# Nanobody variants against a Haloechinothrix PASTA domain-containing protein

Target, a PASTA domain-containing protein from Haloechinothrix: MSGQLPEITEVPDVVGFDAREACAIVRSAGLVPYGPDYTAEPESGVVMAQAPIANAGAECGAAVFLWAARGGHAHEPGPPEKDPGKTLEPA

Starting nanobody, numbered sequentially rather than by an antibody scheme: QLQLVESGGGLVQAGGSMRLSCAASGFSDILSMGWHRQAPGKQRELVAKIGFTRAIYDDSVKGRFTISRDNTKNTVYLQMNSLKVEDTAVYYCAARAAEGGINADYWGQGTQVTVSS

Predicted complex (target, then binder):
């Protein structure tokens, strides 16, 4: 604790991350993630917008609001279910 | 057509370096890009992801791997230094994009990285 003056940090850029990733990044910056209007932090979906904007100054412990939206189906599912035998072993 | 194409994989000796590239074509709104890997007998795991400016890394690669993004080419890179045999895996490019108002994850076909001792 910095005595009598609040410590200032920078709001991280979290647009494009999964909700859980974004929340972890916000916490690691010393800030508190929320959904809009101080609702519970998002646990799923992709962060499409944030407030305050990235690189804004904020007091440690200040809120960062995250708007997360559910993604659709993966457009091309990952190869592991289609290609279990293609992994190479070290020589 | 929406496509992610990885390149740059191959065989390298432990302690060496390698740079992977992934070119995205057909996307209009890429929100983030990243690299995942799958070693034999393991589930696919996140290696690194980059949003517009900020990157995150799996603990096993911090300090050794660097992700970067060239937004003018819609290309993401993974610079891998101090490679270990444990880094051997198929590396998959991933992109998160909002296409037609729906965001979704897109995956490349993978590129093999083999680190020999």

All structures and binding effects here, however reasonable they look, are computed and have not been measured.

## Lysine 49 to arginine, asparagine 103 to aspartate

This mutant is predicted to weaken binding relative to the starting nanobody, which remains the parent sequence. In the parent, Lys49 of CDR2 lies against the target's Phe17 and forms salt bridges with its Asp18 and Glu21. Asn103 of CDR3 rests on target Val46 and Met48, with a backbone hydrogen bond to Gly72. The mutant cannot be placed reliably, but a carboxylate may be costly beside those nonpolar side chains.

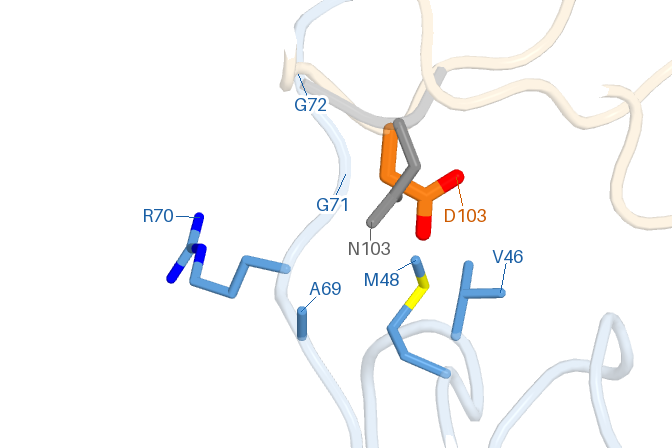
Asparagine 103 to aspartate, with the old side chain gray, the new one orange, and target residues including Val46 and Met48 blue. Dashes in these pictures mark polar contacts in a single prediction; the text goes by what most predictions agree on, which may be fewer bonds.

## Leucine 31 to glutamine, isoleucine 50 to tryptophan

Predicted affinity falls. Leu31 of CDR1 makes a hydrophobic contact with target Met48, while Ile50 only grazes target Phe17. Glutamine may be too polar for the first site or tryptophan too large for the second; the mutant's model is too uncertain to say.

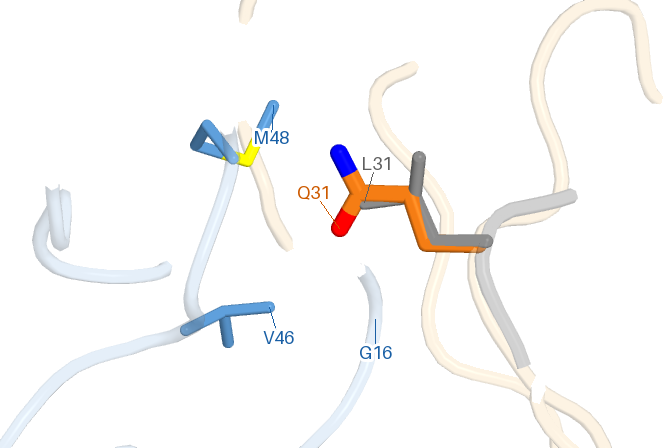
Leucine 31 to glutamine, near target Gly16, Val46 and Met48.

## Serine 32 to glycine, asparagine 103 to glutamate

The pair comes out behind in the prediction, with no well-defined binding mode. Glycine removes a side chain that touches target Gly16 and hydrogen-bonds to its backbone. Glutamate would again bring negative charge toward target Val46 and Met48, so either replacement could be responsible.

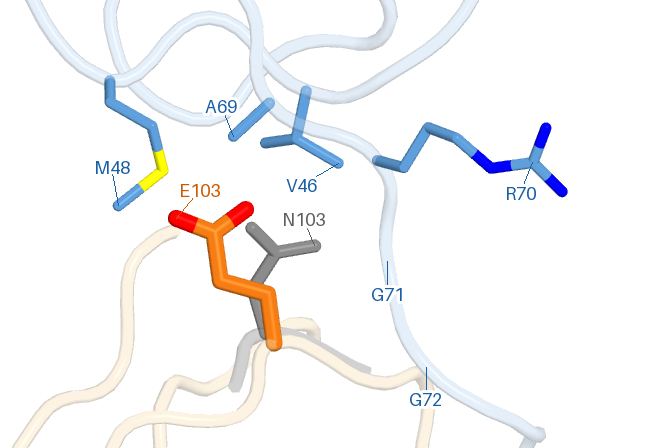
Asparagine 103 to glutamate, beside target Val46, Met48 and Gly72.

## Isoleucine 50 to valine, arginine 96 to phenylalanine

This mutant ranks lower, and its position on the target is unresolved. In the parent, Arg96 of CDR3 leans on target Val46 and forms a salt bridge with Asp18. Phenylalanine cannot pair with that carboxylate, which seems a likelier cost than trimming the peripheral Ile50.

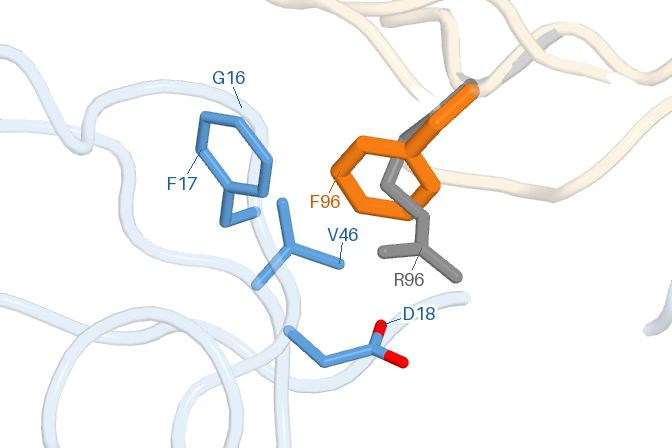
Arginine 96 to phenylalanine, near target Asp18 and Val46.

## Alanine 104 to arginine

On its own, this replacement is predicted to destabilize the complex. Ala104 sits against Gly72 in a target loop. A long, positive side chain may be poorly accommodated there, but no dependable contacts for the arginine are available to explain the result.

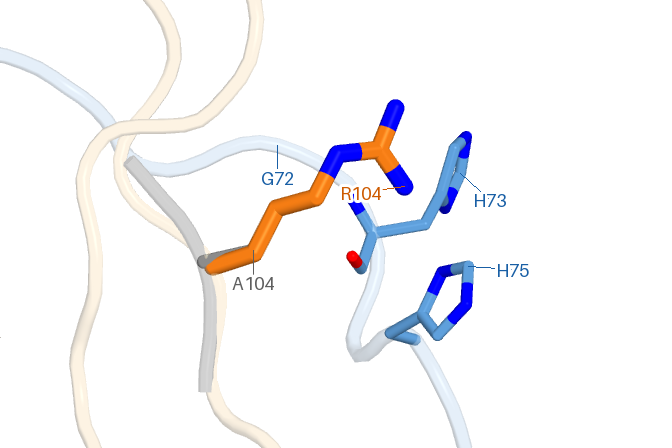
Alanine 104 to arginine, beside target Gly72, His73 and His75.

## Arginine 96 to glycine, asparagine 103 to serine

Shortening both side chains is predicted to weaken binding. Both parent residues touch target Val46, and the arginine also pairs with Asp18. The new geometry is uncertain, though glycine plainly has nothing with which to make that salt bridge.

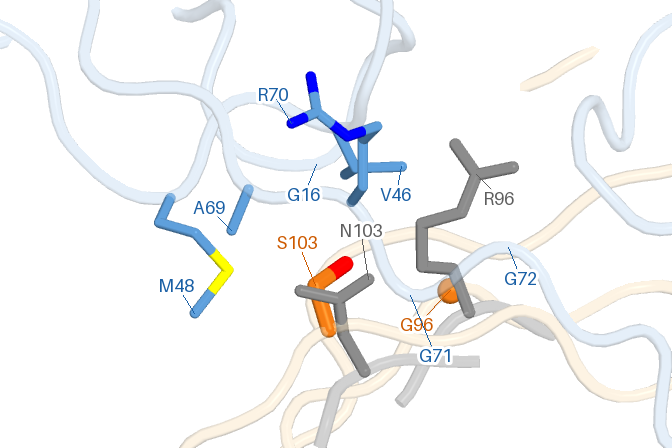
Arginine 96 to glycine and asparagine 103 to serine, with target Gly16, Val46 and Met48.

## Arginine 96 to tryptophan, tyrosine 106 to aspartate

The mutant ranks below the parent sequence and yields no trustworthy pose. Tryptophan offers bulk but no charge for target Asp18, while aspartate removes the ring that lies against target His75. The two possible costs cannot be separated.

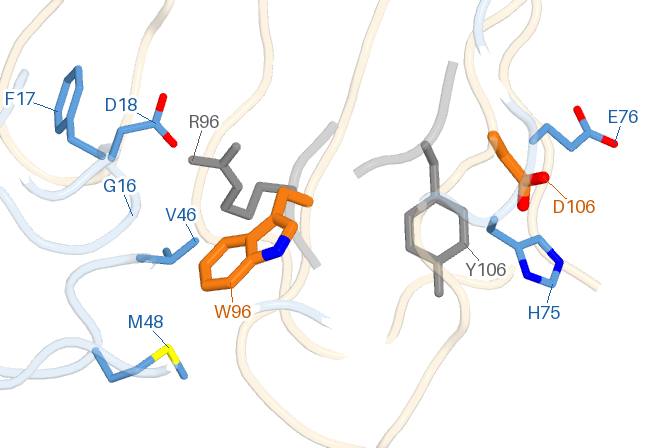
Arginine 96 to tryptophan and tyrosine 106 to aspartate, with target Asp18, Val46 and His75.

## Lysine 49 to asparagine, arginine 96 to tyrosine

Predicted affinity drops. Together these replacements remove the positive charges facing target Asp18 and Glu21. Lost charge complementarity is a natural reading, although it rests on the parent's contacts because the mutant's are unreliable.

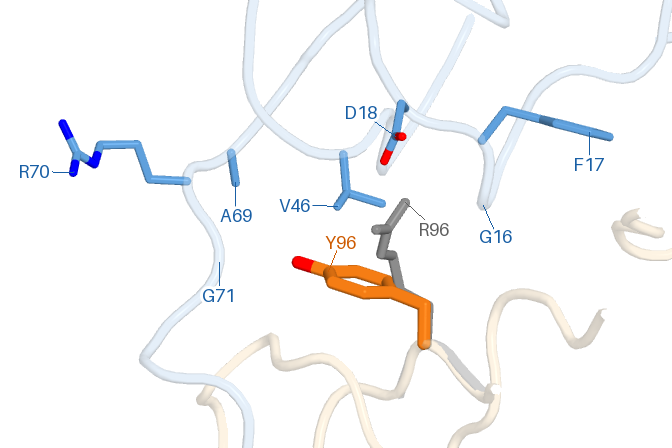
Arginine 96 to tyrosine, near target Gly16, Asp18 and Val46.

## Glycine 51 to isoleucine

This single replacement comes out behind in the prediction, without a settled orientation on the target. Gly51 just brushes target Val15 and Phe17. Although those neighbours are hydrophobic, there may be no room for a branched side chain, or CDR2 may need glycine's backbone freedom.

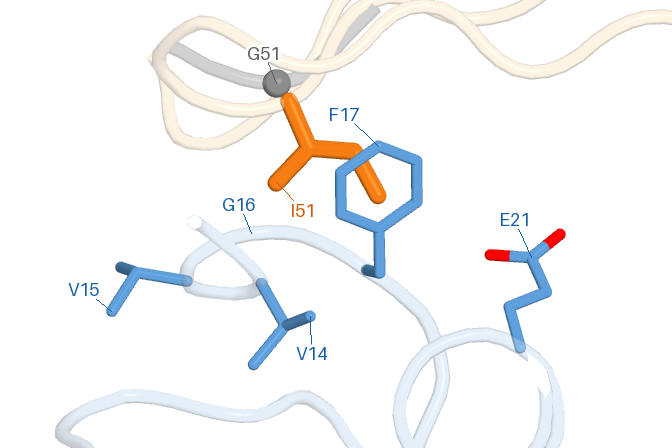
Glycine 51 to isoleucine, beside target Val15 and Phe17.

## Arginine 96 to tyrosine, asparagine 103 to aspartate

The combination is predicted to destabilize the complex, and the interface is poorly defined. It takes a positive partner from target Asp18 and adds an acid near Val46 and Met48. Making CDR3 more negative probably suits neither patch.

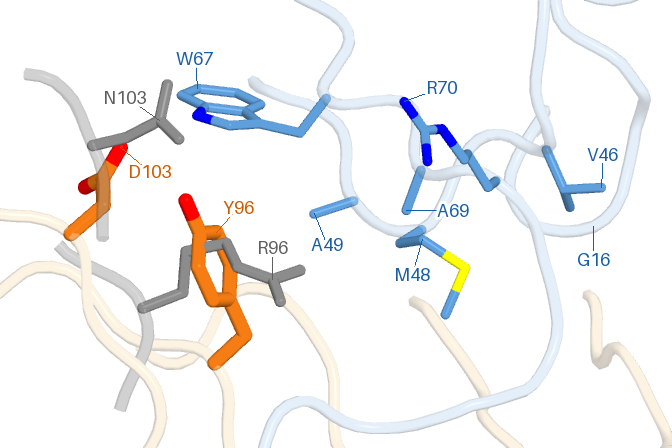
Arginine 96 to tyrosine and asparagine 103 to aspartate, with target Gly16, Val46 and Met48.

## Phenylalanine 52 to arginine, alanine 104 to tyrosine

This mutant is predicted to strengthen binding and becomes the parent sequence. Where Phe52 hardly reaches target Asp13 and Val15, Arg52 lies against both and forms a salt bridge with Asp13. Tyr104 only skims target Gly72 and His73, so the new charge pair is the more appealing explanation, though neither replacement is tested alone.

The nanobody also shifts. Its Arg54 trades target Pro12 for Phe17, and its Asp105 and Tyr106 let go of target His75.

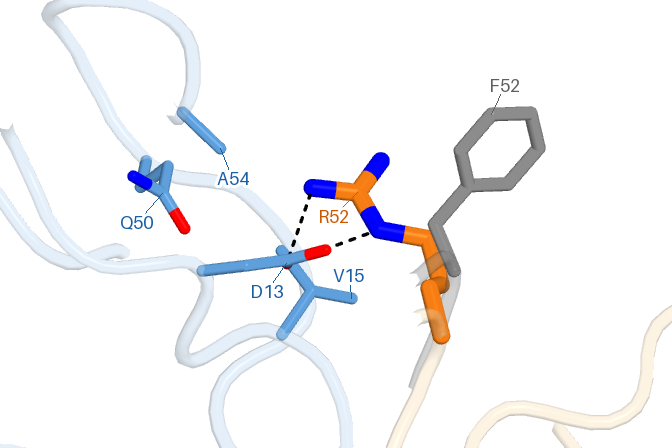
Phenylalanine 52 to arginine, beside target Asp13 and Val15.

## Glycine 51 to methionine, threonine 53 to histidine

Predicted affinity falls sharply, and no convincing arrangement emerges. Thr53 hydrogen-bonds to target Asp13, a geometry that histidine may not reproduce. Methionine, like isoleucine before it, may crowd the space beside target Val15 and Phe17.

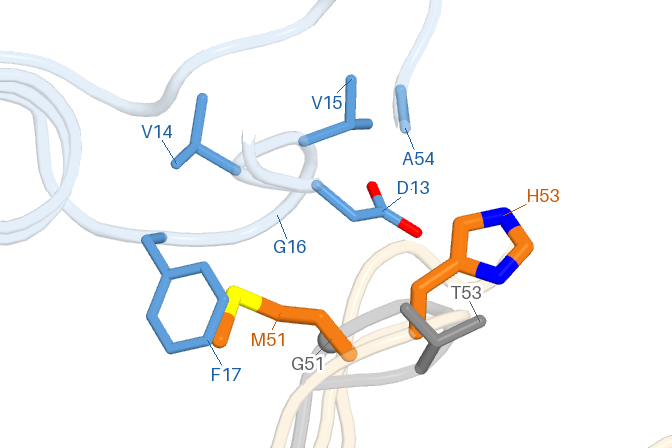
Glycine 51 to methionine and threonine 53 to histidine, near target Asp13, Val15 and Phe17.

## Serine 32 to valine, asparagine 103 to glycine

The pair comes out ahead in the prediction, and both replacements are carried forward. Val32 stays against target Gly16 without serine's hydrogen bond. Gly103 gives up asparagine's packing on target Val46 and Met48 but restores the backbone hydrogen bond to Gly72, absent in the current parent. As the nanobody resettles, its Leu31 also reaches target Gly16. A closer fit of the loops may outweigh the lost contacts, with neither replacement separately creditable.

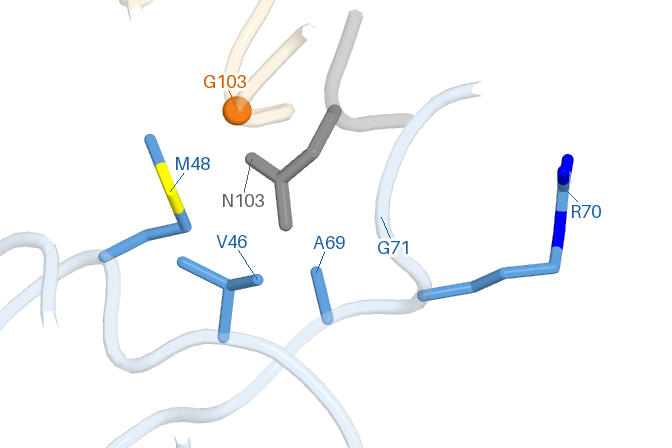
Asparagine 103 to glycine, near target Val46, Met48 and Gly71.

## Arginine 52 to tyrosine, isoleucine 56 to tryptophan

This mutant ranks far lower and cannot be positioned with confidence. Ile56 fits against target Phe17 and the helical residues Glu21 and Ile25, where an indole may be too bulky. Arg52 makes only glancing contact with target Asp13 in this parent, though losing its charge could still matter.

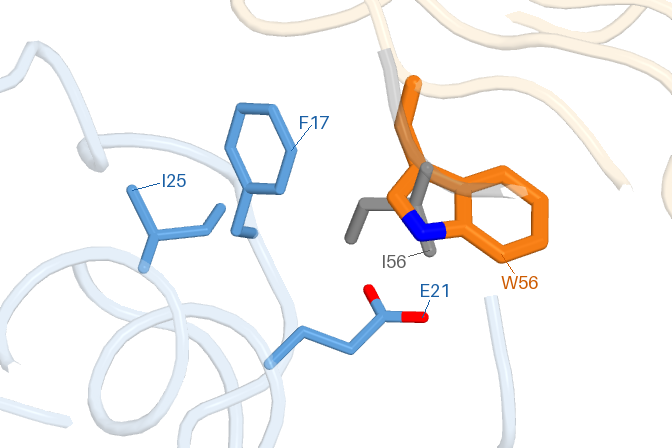
Isoleucine 56 to tryptophan, beside target Phe17, Glu21 and Ile25.

## Arginine 54 to valine

Predicted affinity rises substantially, and Val54 joins the parent sequence. Arg54 at this stage rests only on target Ile25, whereas valine engages both Ile25 and Phe17. A compact, nonpolar side chain probably suits this hydrophobic patch better than a flexible, charged one.

The accompanying shift may contribute too. It brings the nanobody's Val32 onto target Phe17 and its Lys49 against target Glu21, and gives its Asp105 a backbone hydrogen bond to target Gly72.

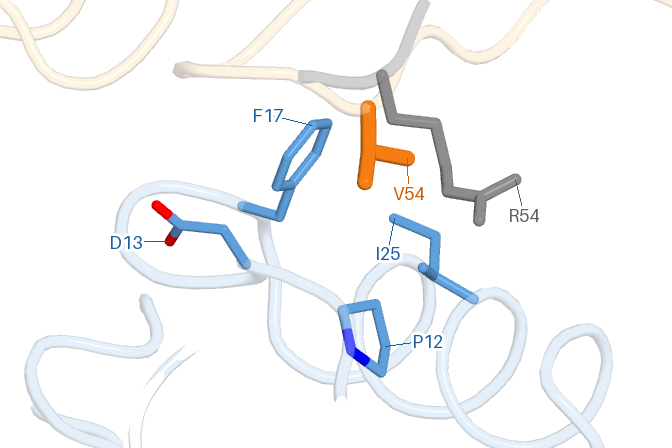
Arginine 54 to valine, near target Phe17 and Ile25.

## Valine 32 to proline

Proline is predicted to weaken binding greatly. It touches target Gly16 and Phe17 just as valine does, but the nanobody moves: Leu31 leaves target Met48, Val54 leaves target Phe17, and Asp105 loses its hydrogen bond to target Gly72. Proline's constrained backbone may reshape CDR1 enough to unseat distant contacts.

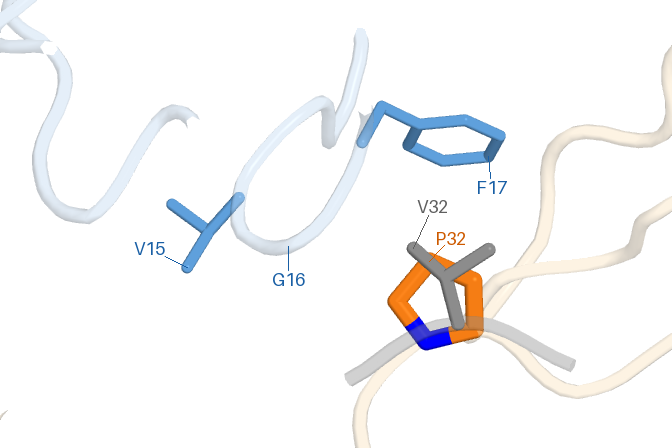
Valine 32 to proline, beside target Val15, Gly16 and Phe17.

## Leucine 31 to serine, isoleucine 102 to glutamate

These replacements come out far behind in the prediction. Leu31 spans target Gly16 and Met48, while serine scarcely reaches Val15 and Gly16. Ile102 rests on target Gly71, while glutamate merely grazes Met48. In the shifted complex, the nanobody's Tyr104 and Asp105 lose their hold on target Gly72, and its Tyr106 leaves target Ala74. One or both hydrophobic side chains probably help to seat the loops.

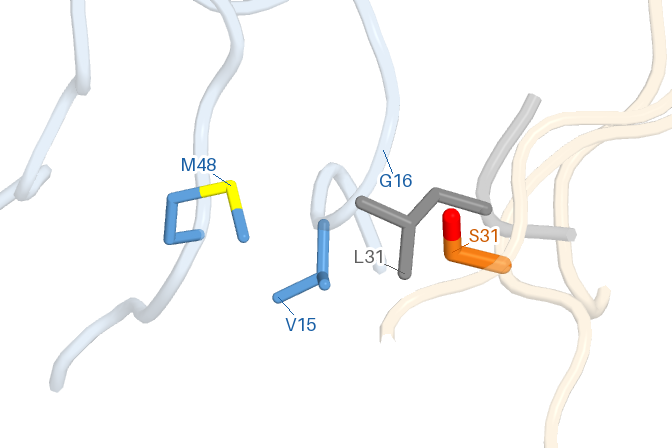
Leucine 31 to serine, near target Val15, Gly16 and Met48.

## Valine 32 to serine, valine 54 to glycine

Removing both valines is predicted to destabilize the complex markedly, and the pose changes. Ser32 recovers its hydrogen bond to the backbone of target Gly16 but loses Phe17. Gly54 abandons target Ile25 and only brushes Asp13 and Phe17. The polar bond apparently cannot repay the lost hydrophobic packing.

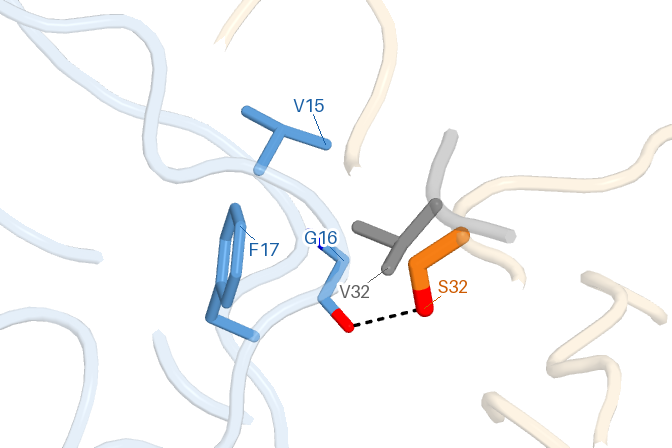
Valine 32 to serine, beside target Val15, Gly16 and Phe17.

## What this target wants from a binder

The best design ranks far above the start and has a confidently modelled interface. It carries serine 32 to valine, phenylalanine 52 to arginine, arginine 54 to valine, asparagine 103 to glycine and alanine 104 to tyrosine.

Its sequence: QLQLVESGGGLVQAGGSMRLSCAASGFSDILVMGWHRQAPGKQRELVAKIGRTVAIYDDSVKGRFTISRDNTKNTVYLQMNSLKVEDTAVYYCAARAAEGGIGYDYWGQGTQVTVSS

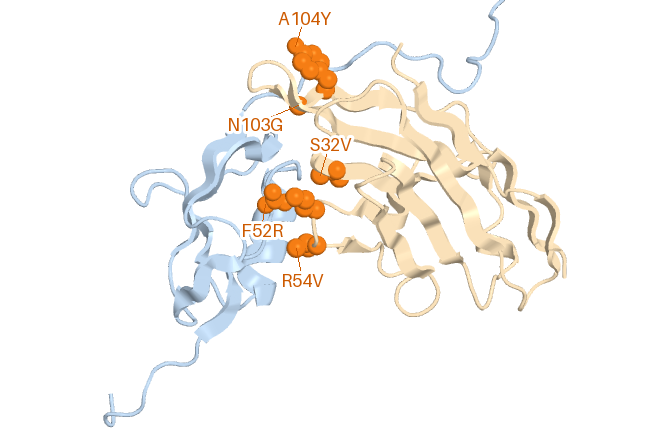
The whole final complex, with the target pale blue, the nanobody pale orange and side chains that differ from the start as orange spheres.

The predictions favor modest aliphatic side chains around target Phe17. The nanobody's Val32 covers target Gly16 and Phe17, its Val54 and Ile56 cover Phe17 and Ile25, and its Leu31 extends the packing to Met48. Val54 has the clearest support, as the only gain from a lone replacement.

They also favor positive charges opposite the target's acids: nanobody Lys49 for Glu21, Arg52 for Asp13 and Arg96 for Asp18. Along the target loop from Gly71 to Ala74, the preferred CDR3 makes backbone hydrogen bonds through Gly103 and Asp105, with Ile102, Tyr104 and Tyr106 packed alongside.

Single replacements argue against isoleucine at binder position 51, proline at 32 and arginine at 104. Less directly, paired replacements disfavor losing Arg96, acids at 102 or 103, polar residues at 31 and tryptophan at 56.